# Designing a minibinder for a DUF1320 protein

The target is a DUF1320 domain-containing protein from Winoviridae, possibly one domain of a longer chain.

Target sequence: MFLLKKDYFISIDEEDLDVVSFSSDTGTTAEAILLETEQNVIQEIASYLAGRYDTPKIFVNIEEHTAGATYAAGEFLYDAVTDKFYTALEATSASDPLTDEAKFVEGDTRPALIKRHVVNIALYELHSRINPRNIPEFRIQRRDDSIKWLKMVQDPRNNVDADFLPRRDFGEQRGNDISWNSKPKLTHDY

The binder is a 65-residue miniprotein with two helices.

Starting sequence: NHHDDDEESNALFVNYLSLVFQASDAREAYRRDPGRNARELERYQRLAREARQRLDEFERRLAAQ

This is the structural model for those sequences.
């Protein structure tokens, strides 16, 4: 999964999320509906971004941390006890504490703007699934704004706002031009 | 209303998108007729800078949660 359930709570409370995720099919849970909707939305967003950006690096999978878990280098995890995200810097063992800075770096590496676009489009899709004739107007507006933004960053003539995303043709650009060196993304505002 | 949105985070997101959309309009106006729309290049540069500032603040705010 790319989002935790609570990542939606910035835009909808949990009770209302459960309502729009509801299924009367006894074989289908609200969690399954939410996850499927999220996966479909990510696939749609990736279709806009994939021509210019490294979408696998954008849409990281969250591992839910449990006591005794081990990780490979580069795995991205969430610890519900500390309410923090970590990335494993190397292969880890069950005895490695999350506070070991040689093994883990703390931080949510998911771009907040991308999380918000996934949330906005997914909430529109969930409302549309339940009652397509009565979708709240702000859900329609937020979806439309997110799609407009995606179309703009897809356009190579627009340099305004997507240089914070990893580029797809990393190897080719590094072979041809210093401009593929990393520009600081927000290196001085910690 | 604490159940719908974090008001400050949502305001930053909306403001960012508004600035990006206005910057895009200014850039397109300049590209159509650079001689007649010369001021639109300066407007684009200002709006793009303001949009980046809002995005940076939005990202910092959510990283601090």
């Amino acid at each position: 999964m790319f989002l935790l359930k609570k990542d939606y709570f910035i835009s909808i409370d949990e009770e209302d999320l459960d309502v729009v995720s509801f299924s009367s099919d006894t074989g289908t849970t609200a969690e399954a509906i939410l996850l499927e909707t999220e996966q479909n939305v990510i696939q749609e967003i990736a279709s806009y971004l994939a021509g210019r950006y490294d979408t696998p690096k954008i849409f990281v999978n969250i591992e839910e941390h449990t006591a005794g878990a081990t990780y490979a280098a580069g795995e991205f995890l969430y610890d519900a006890v500390t309410d923090k995200f970590y990335t494993a810097l190397e292969a880890t063992s069950a005895s490695d504490p999350l506070t070991d800075e040689a093994k883990f770096v703390e931080g949510d590496t998911r771009p907040a703007l991308i999380k918000r676009h996934v949330v906005n489009i997914a909430l529109y899709e969930l409302h549309s699934r339940i009652n397509p004739r009565n979708i709240p107007e702000f859900r329609i507006q937020r979806r439309d704004d997110s799609i407009k933004w995606l179309k703009m960053v897809q356009d190579p003539r627009n340099n305004v706002d997507a240089d914070f995303l990893p580029r797809r043709d990393f190897g080719e650009q590094r072979g041809n031009d210093i401009s593929w060196n990393s520009k600081p993304k927000l290196t001085h505002d910690y | 209303n604490h159940h719908d949105d974090d008001e400050e985070s949502n305001a930053l997101f909306v403001n960012y998108l508004s600035l990006v959309f206005q910057a895009s309009d200014a850039r397109e106006a300049y590209r159509r007729d650079p001689g007649r729309n010369a001021r639109e290049l300066e407007r684009y540069q200002r709006l793009a800078r303001e949009a980046r500032q809002r995005l940076d603040e939005f990202e910092r705010r959510l990283a601090a949660q």

The site includes helical target residues around I10, from A112 to H117 and from R142 to N158, along with the loop residues N159, V160, D163 and F164. Every structure here is computed, and every binding outcome is inferred from those models, with nothing measured. Each variant is compared with the parent sequence, the best design up to that point.

## D5→E

Is predicted binding tighter, looser or the same with D5→E? About the same. Neither acid makes steady contact with the target from this spot on the first helix. Binder S9 picks up packing on target I10, but the parent sequence stays.

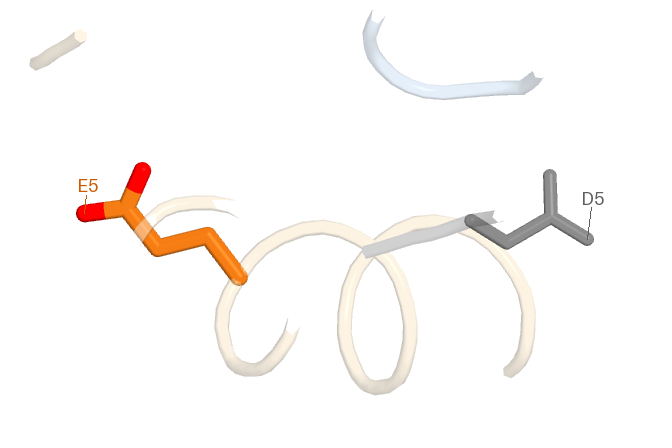
D5→E with the old binder overlaid on the new pose, the old side chain gray and the new one orange; target residues, blue in these close-ups, are too distant to appear. Dashes in these pictures mark polar contacts in a single prediction; the text follows the consensus of the predictions, so the two can differ.

## E59→Q

Does E59→Q weaken predicted binding? Yes, greatly. On the second helix, E59 packs on target A112 and hydrogen-bonds to the backbone of A112 and L113. The glutamine variant has no reliable pose and is dropped. Since the two side chains are similar in size, the lost charge may be what matters.

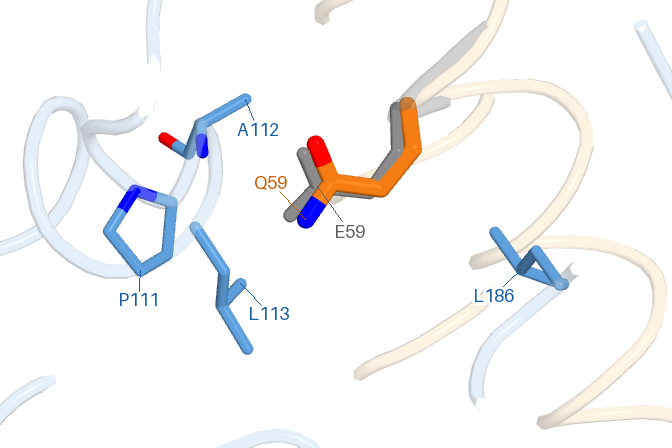
E59→Q overlaid on the parent pose, beside target P111, A112 and L113.

## V20→G

Is the V20→G variant expected to be a stronger binder? No, a weaker one. V20, on the first helix, packs against target V160, and with glycine the model finds no dependable placement. Glycine removes the hydrophobic side chain and tends to destabilize helices, and either could explain the loss. Valine stays.

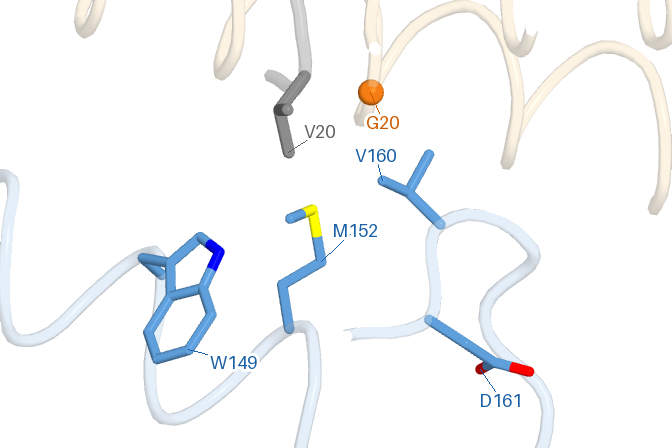
V20→G near target W149, M152 and V160.

## E59→K

Does E59→K gain or lose predicted affinity? It loses a great deal, and no convincing pose emerges. Target A112 and L113 lie at the start of a helix, where exposed backbone NH groups typically welcome an acid and would suit lysine poorly. The parent sequence keeps glutamate.

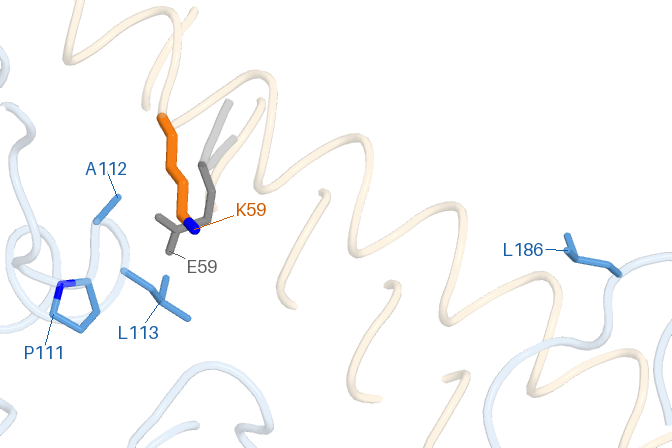
E59→K near target A112 and L113, shown on the parent pose.

## R60→K

What is the computed verdict on R60→K? Binding is about the same. This second-helix position keeps its positive charge and has no lasting target contact with either residue. The edit is not kept.

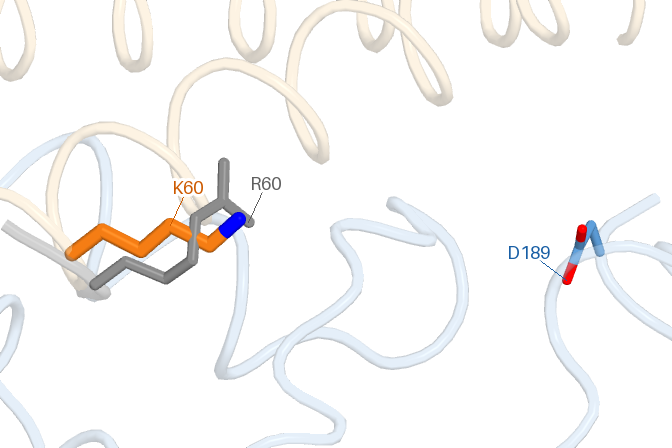
R60→K with target D189.

## D56→E and E59→Q

Do D56→E and E59→Q together make a weaker binder in the model? No, binding is roughly unchanged, but the pose is different. Position 56, previously free of steady contacts, now packs on the target's S24. Q59 hydrogen-bonds to that same serine in place of the A112 and L113 backbone. This says little about whether glutamine suits the original site, and neither edit is kept.

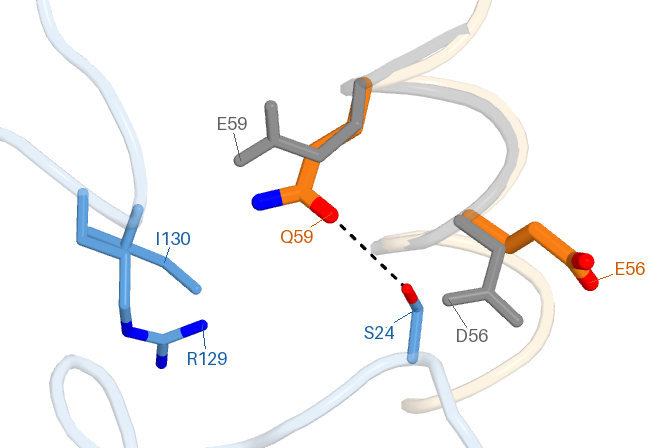
D56→E and E59→Q near target S24, R129 and I130, with the old binder overlaid on the new pose.

## F13→Y

Is the F13→Y variant predicted to bind more strongly? No, about as well. F13, on the first helix, packs against target L113, R116 and H117. Tyrosine keeps that packing and adds hydrogen bonds to H117, N120 and S146. These may only repay the cost of taking its hydroxyl out of water. Phenylalanine stays.

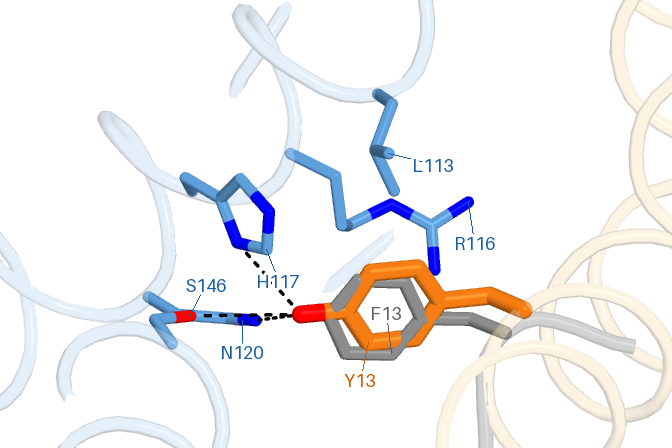
F13→Y among target L113, R116, H117, N120 and S146.

## F13→W and A23→Q

What happens to predicted affinity with F13→W and A23→Q? It falls sharply, and the binder has no reliable placement. Tryptophan may be too bulky for a space that accepts phenylalanine and tyrosine. However, binder A23 grazes target V160, so a larger glutamine could also interfere. Both edits are discarded.

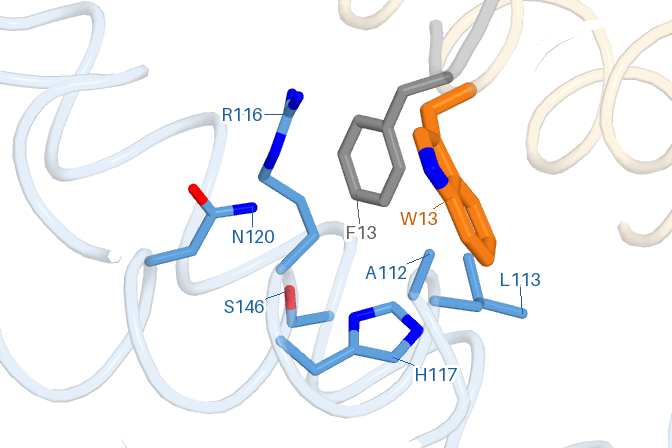
F13→W overlaid on the parent pose, near target L113, R116 and H117.

## L17→E and S24→F

Is modelled binding tighter, looser or the same with L17→E and S24→F? Much looser, with no trustworthy pose. In the parent sequence, L17 packs on target D145 and W149, and S24 on M152. Glutamate could be repelled by D145, while phenylalanine could crowd M152. The two effects cannot be separated, and neither edit survives.

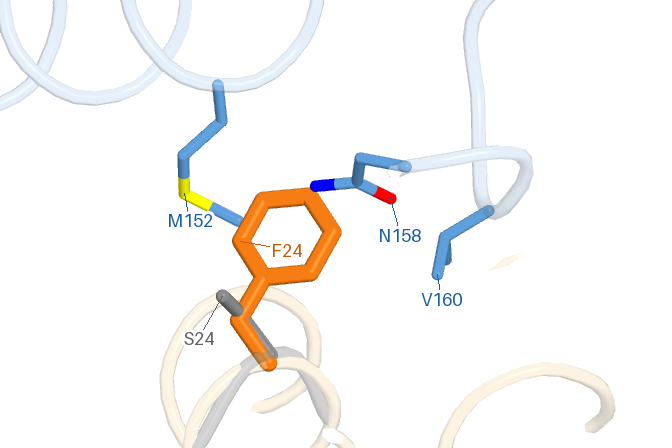
S24→F on the parent pose, beside target M152, N158 and V160.

## R27→Q

Does R27→Q make this a weaker binder by prediction? Yes, weaker. R27, late in the first helix, hydrogen-bonds to the backbone of target R157. The variant has no settled pose, so it is unclear what the shorter, neutral glutamine does there. The edit is dropped.

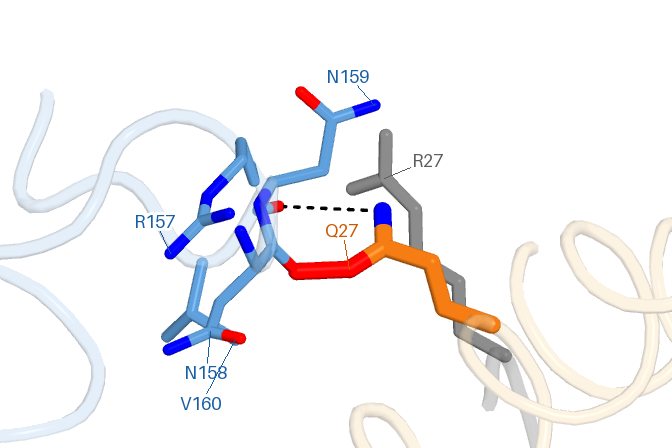
R27→Q beside target R157, N158, N159 and V160.

## R27→F

Is the R27→F variant expected to bind more strongly? Yes, stronger. The hydrogen bond to target R157 gives way to packing on N159, so that bond is dispensable. A broad ring may cover this loop better than either arginine or glutamine. This variant becomes the parent sequence.

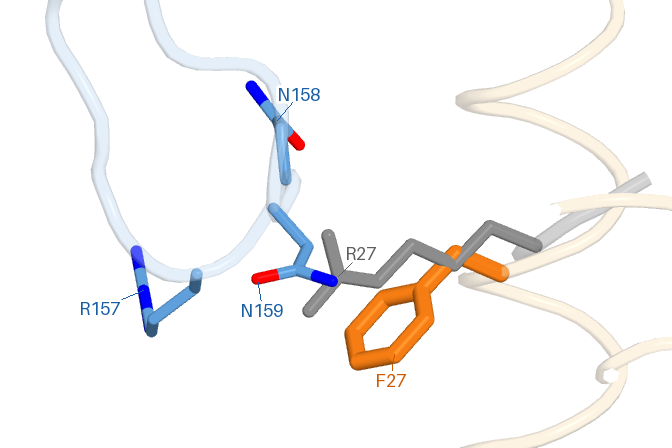
R27→F beside target R157, N158 and N159.

## S9→I and E59→D

Do S9→I and E59→D gain or lose computed affinity? They gain it, and the pose shifts. On the first helix, serine's hydrogen bond to target R116 is replaced by isoleucine packing on I10, while binder L62 loses its own contact with I10. D59 keeps the negative charge but only brushes A112, without glutamate's backbone hydrogen bonds. The new hydrophobic pairing is a plausible benefit, though neither edit is isolated. Both are carried forward.

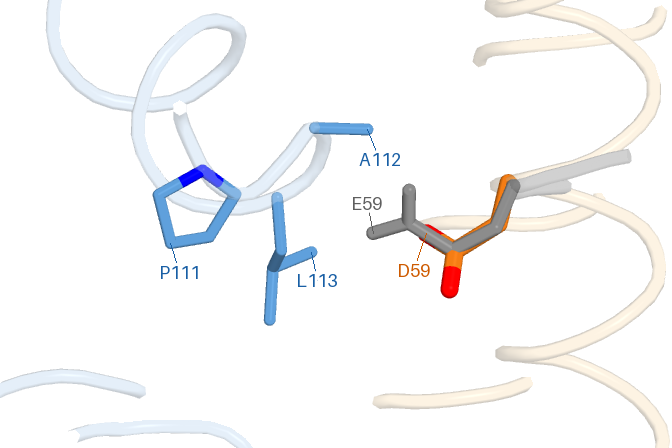
E59→D near target P111, A112 and L113.

## S24→A and L62→R

How does predicted binding fare with S24→A and L62→R? It is far looser, and no dependable pose is found. Alanine trims the serine that packs on target M152. Arginine puts a long, charged side chain where L62, near the end of the second helix, lightly touches A112. Either could be responsible, and both are dropped.

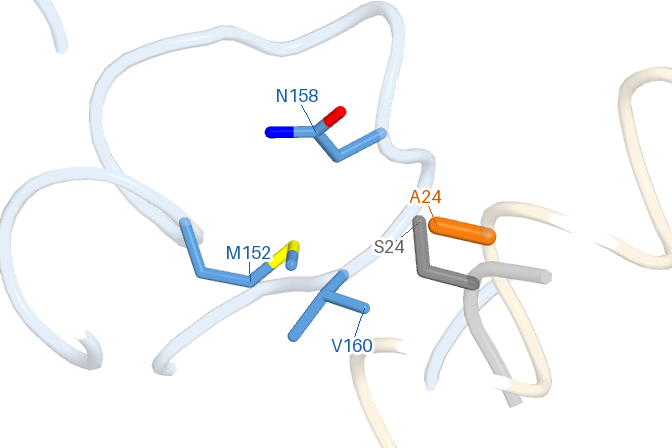
S24→A overlaid on the parent pose, near target M152, N158 and V160.

## S24→A and Y44→L

Do S24→A and Y44→L weaken modelled binding? Yes, severely. A24 only skims target M152, N158 and V160. Y44, on the second helix, hydrogen-bonds to the side chain and backbone of target N159, whereas leucine makes no steady contact.

The pose shifts, bringing new packing from binder I9, R52 and D59. However, binder N10 loses its hydrogen bond to R116, Y16 its packing on W149, and R52 its salt bridge to D163. The missing hydroxyls may have helped position the binder, but S24→A is never tested alone, so the blame cannot be assigned. The parent sequence stands.

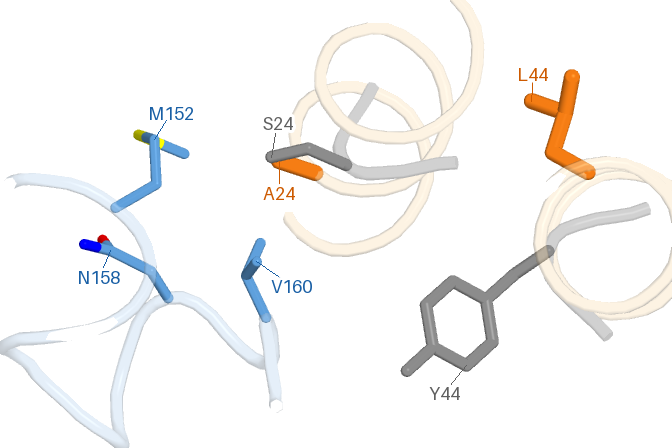
S24→A and Y44→L with target M152, N158 and V160, the old binder overlaid on the new pose.

## F21→L

Is the F21→L variant a stronger binder in the model? Yes, stronger. Leucine packs on target K148 and M152, as phenylalanine does in the parent sequence. Elsewhere, binder D6 gains packing on S11, F13 on W149 and Q65 on I10, while N10 loses its hydrogen bond to R116 and S24 its packing on M152. The smaller side chain may let the first helix settle more favorably. The edit is kept.

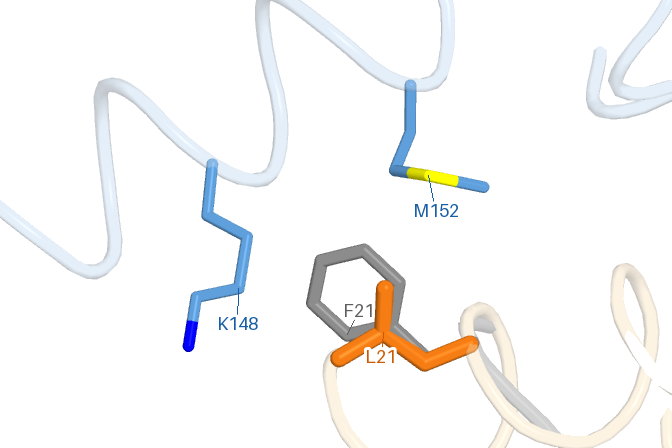
F21→L against target K148 and M152.

## E7→K

Does E7→K gain or lose predicted affinity? It loses heavily, leaving no reliable pose. E7, early in the first helix, has no steady target contact, so direct contacts do not explain this. Target R116 and R142 are nearby and might repel lysine. Glutamate stays.

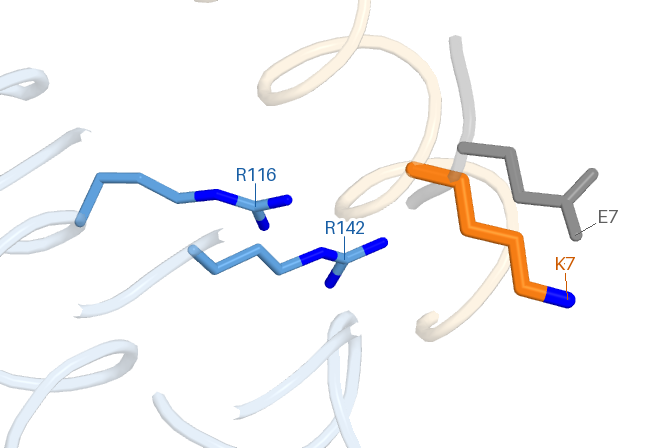
E7→K on the parent pose, near target R116 and R142.

## What this target wants from a binder

The best design combines S9→I, F21→L, R27→F and E59→D. It is predicted to bind far better than the starting design, with a confidently modelled interface.

Final sequence: NHHDDDEEINALFVNYLSLVLQASDAFEAYRRDPGRNARELERYQRLAREARQRLDEFDRRLAAQ

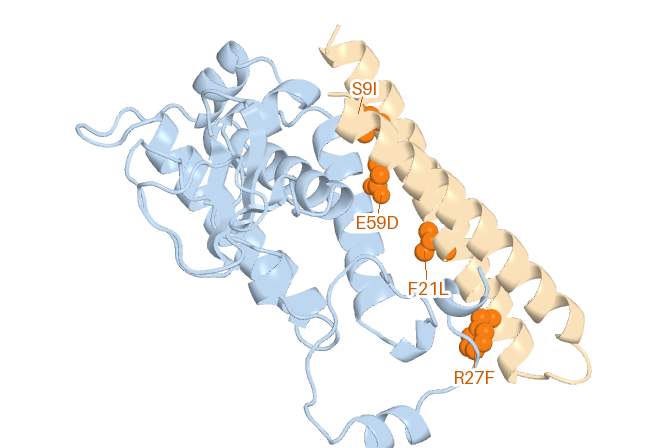
The final complex, with the target pale blue, the binder pale orange and the side chains changed from the start as orange spheres.

The predictions favor a hydrophobic face on the binder's first helix. Aromatic F13 and Y16 cover target L113 and W149, with tyrosine also tolerated at 13. L17 and L21 lie against the helix bearing K148, and leucine is preferred to phenylalanine at 21. V20 meets V160, I9 meets I10, and the ring of F27 rests on N159 and P184. From the second helix, L55 and F58 pack around target L113.

Polar contacts frame this core. Binder D6 forms salt bridges with target R116 and R142, and R52 forms one with D163. The small S24 and the longer Y44 hydrogen-bond to N158 and N159 respectively. In this pose the models also favor acids at binder positions 7 and 59, even without close contacts.

The single edits to avoid are lysine at 7 or 59, glutamine at 27 or 59, and glycine at 20. Tryptophan at 13, glutamate at 17, glutamine at 23, arginine at 62 and replacements of S24 or Y44 are suspect too, though their predicted losses come only from paired edits.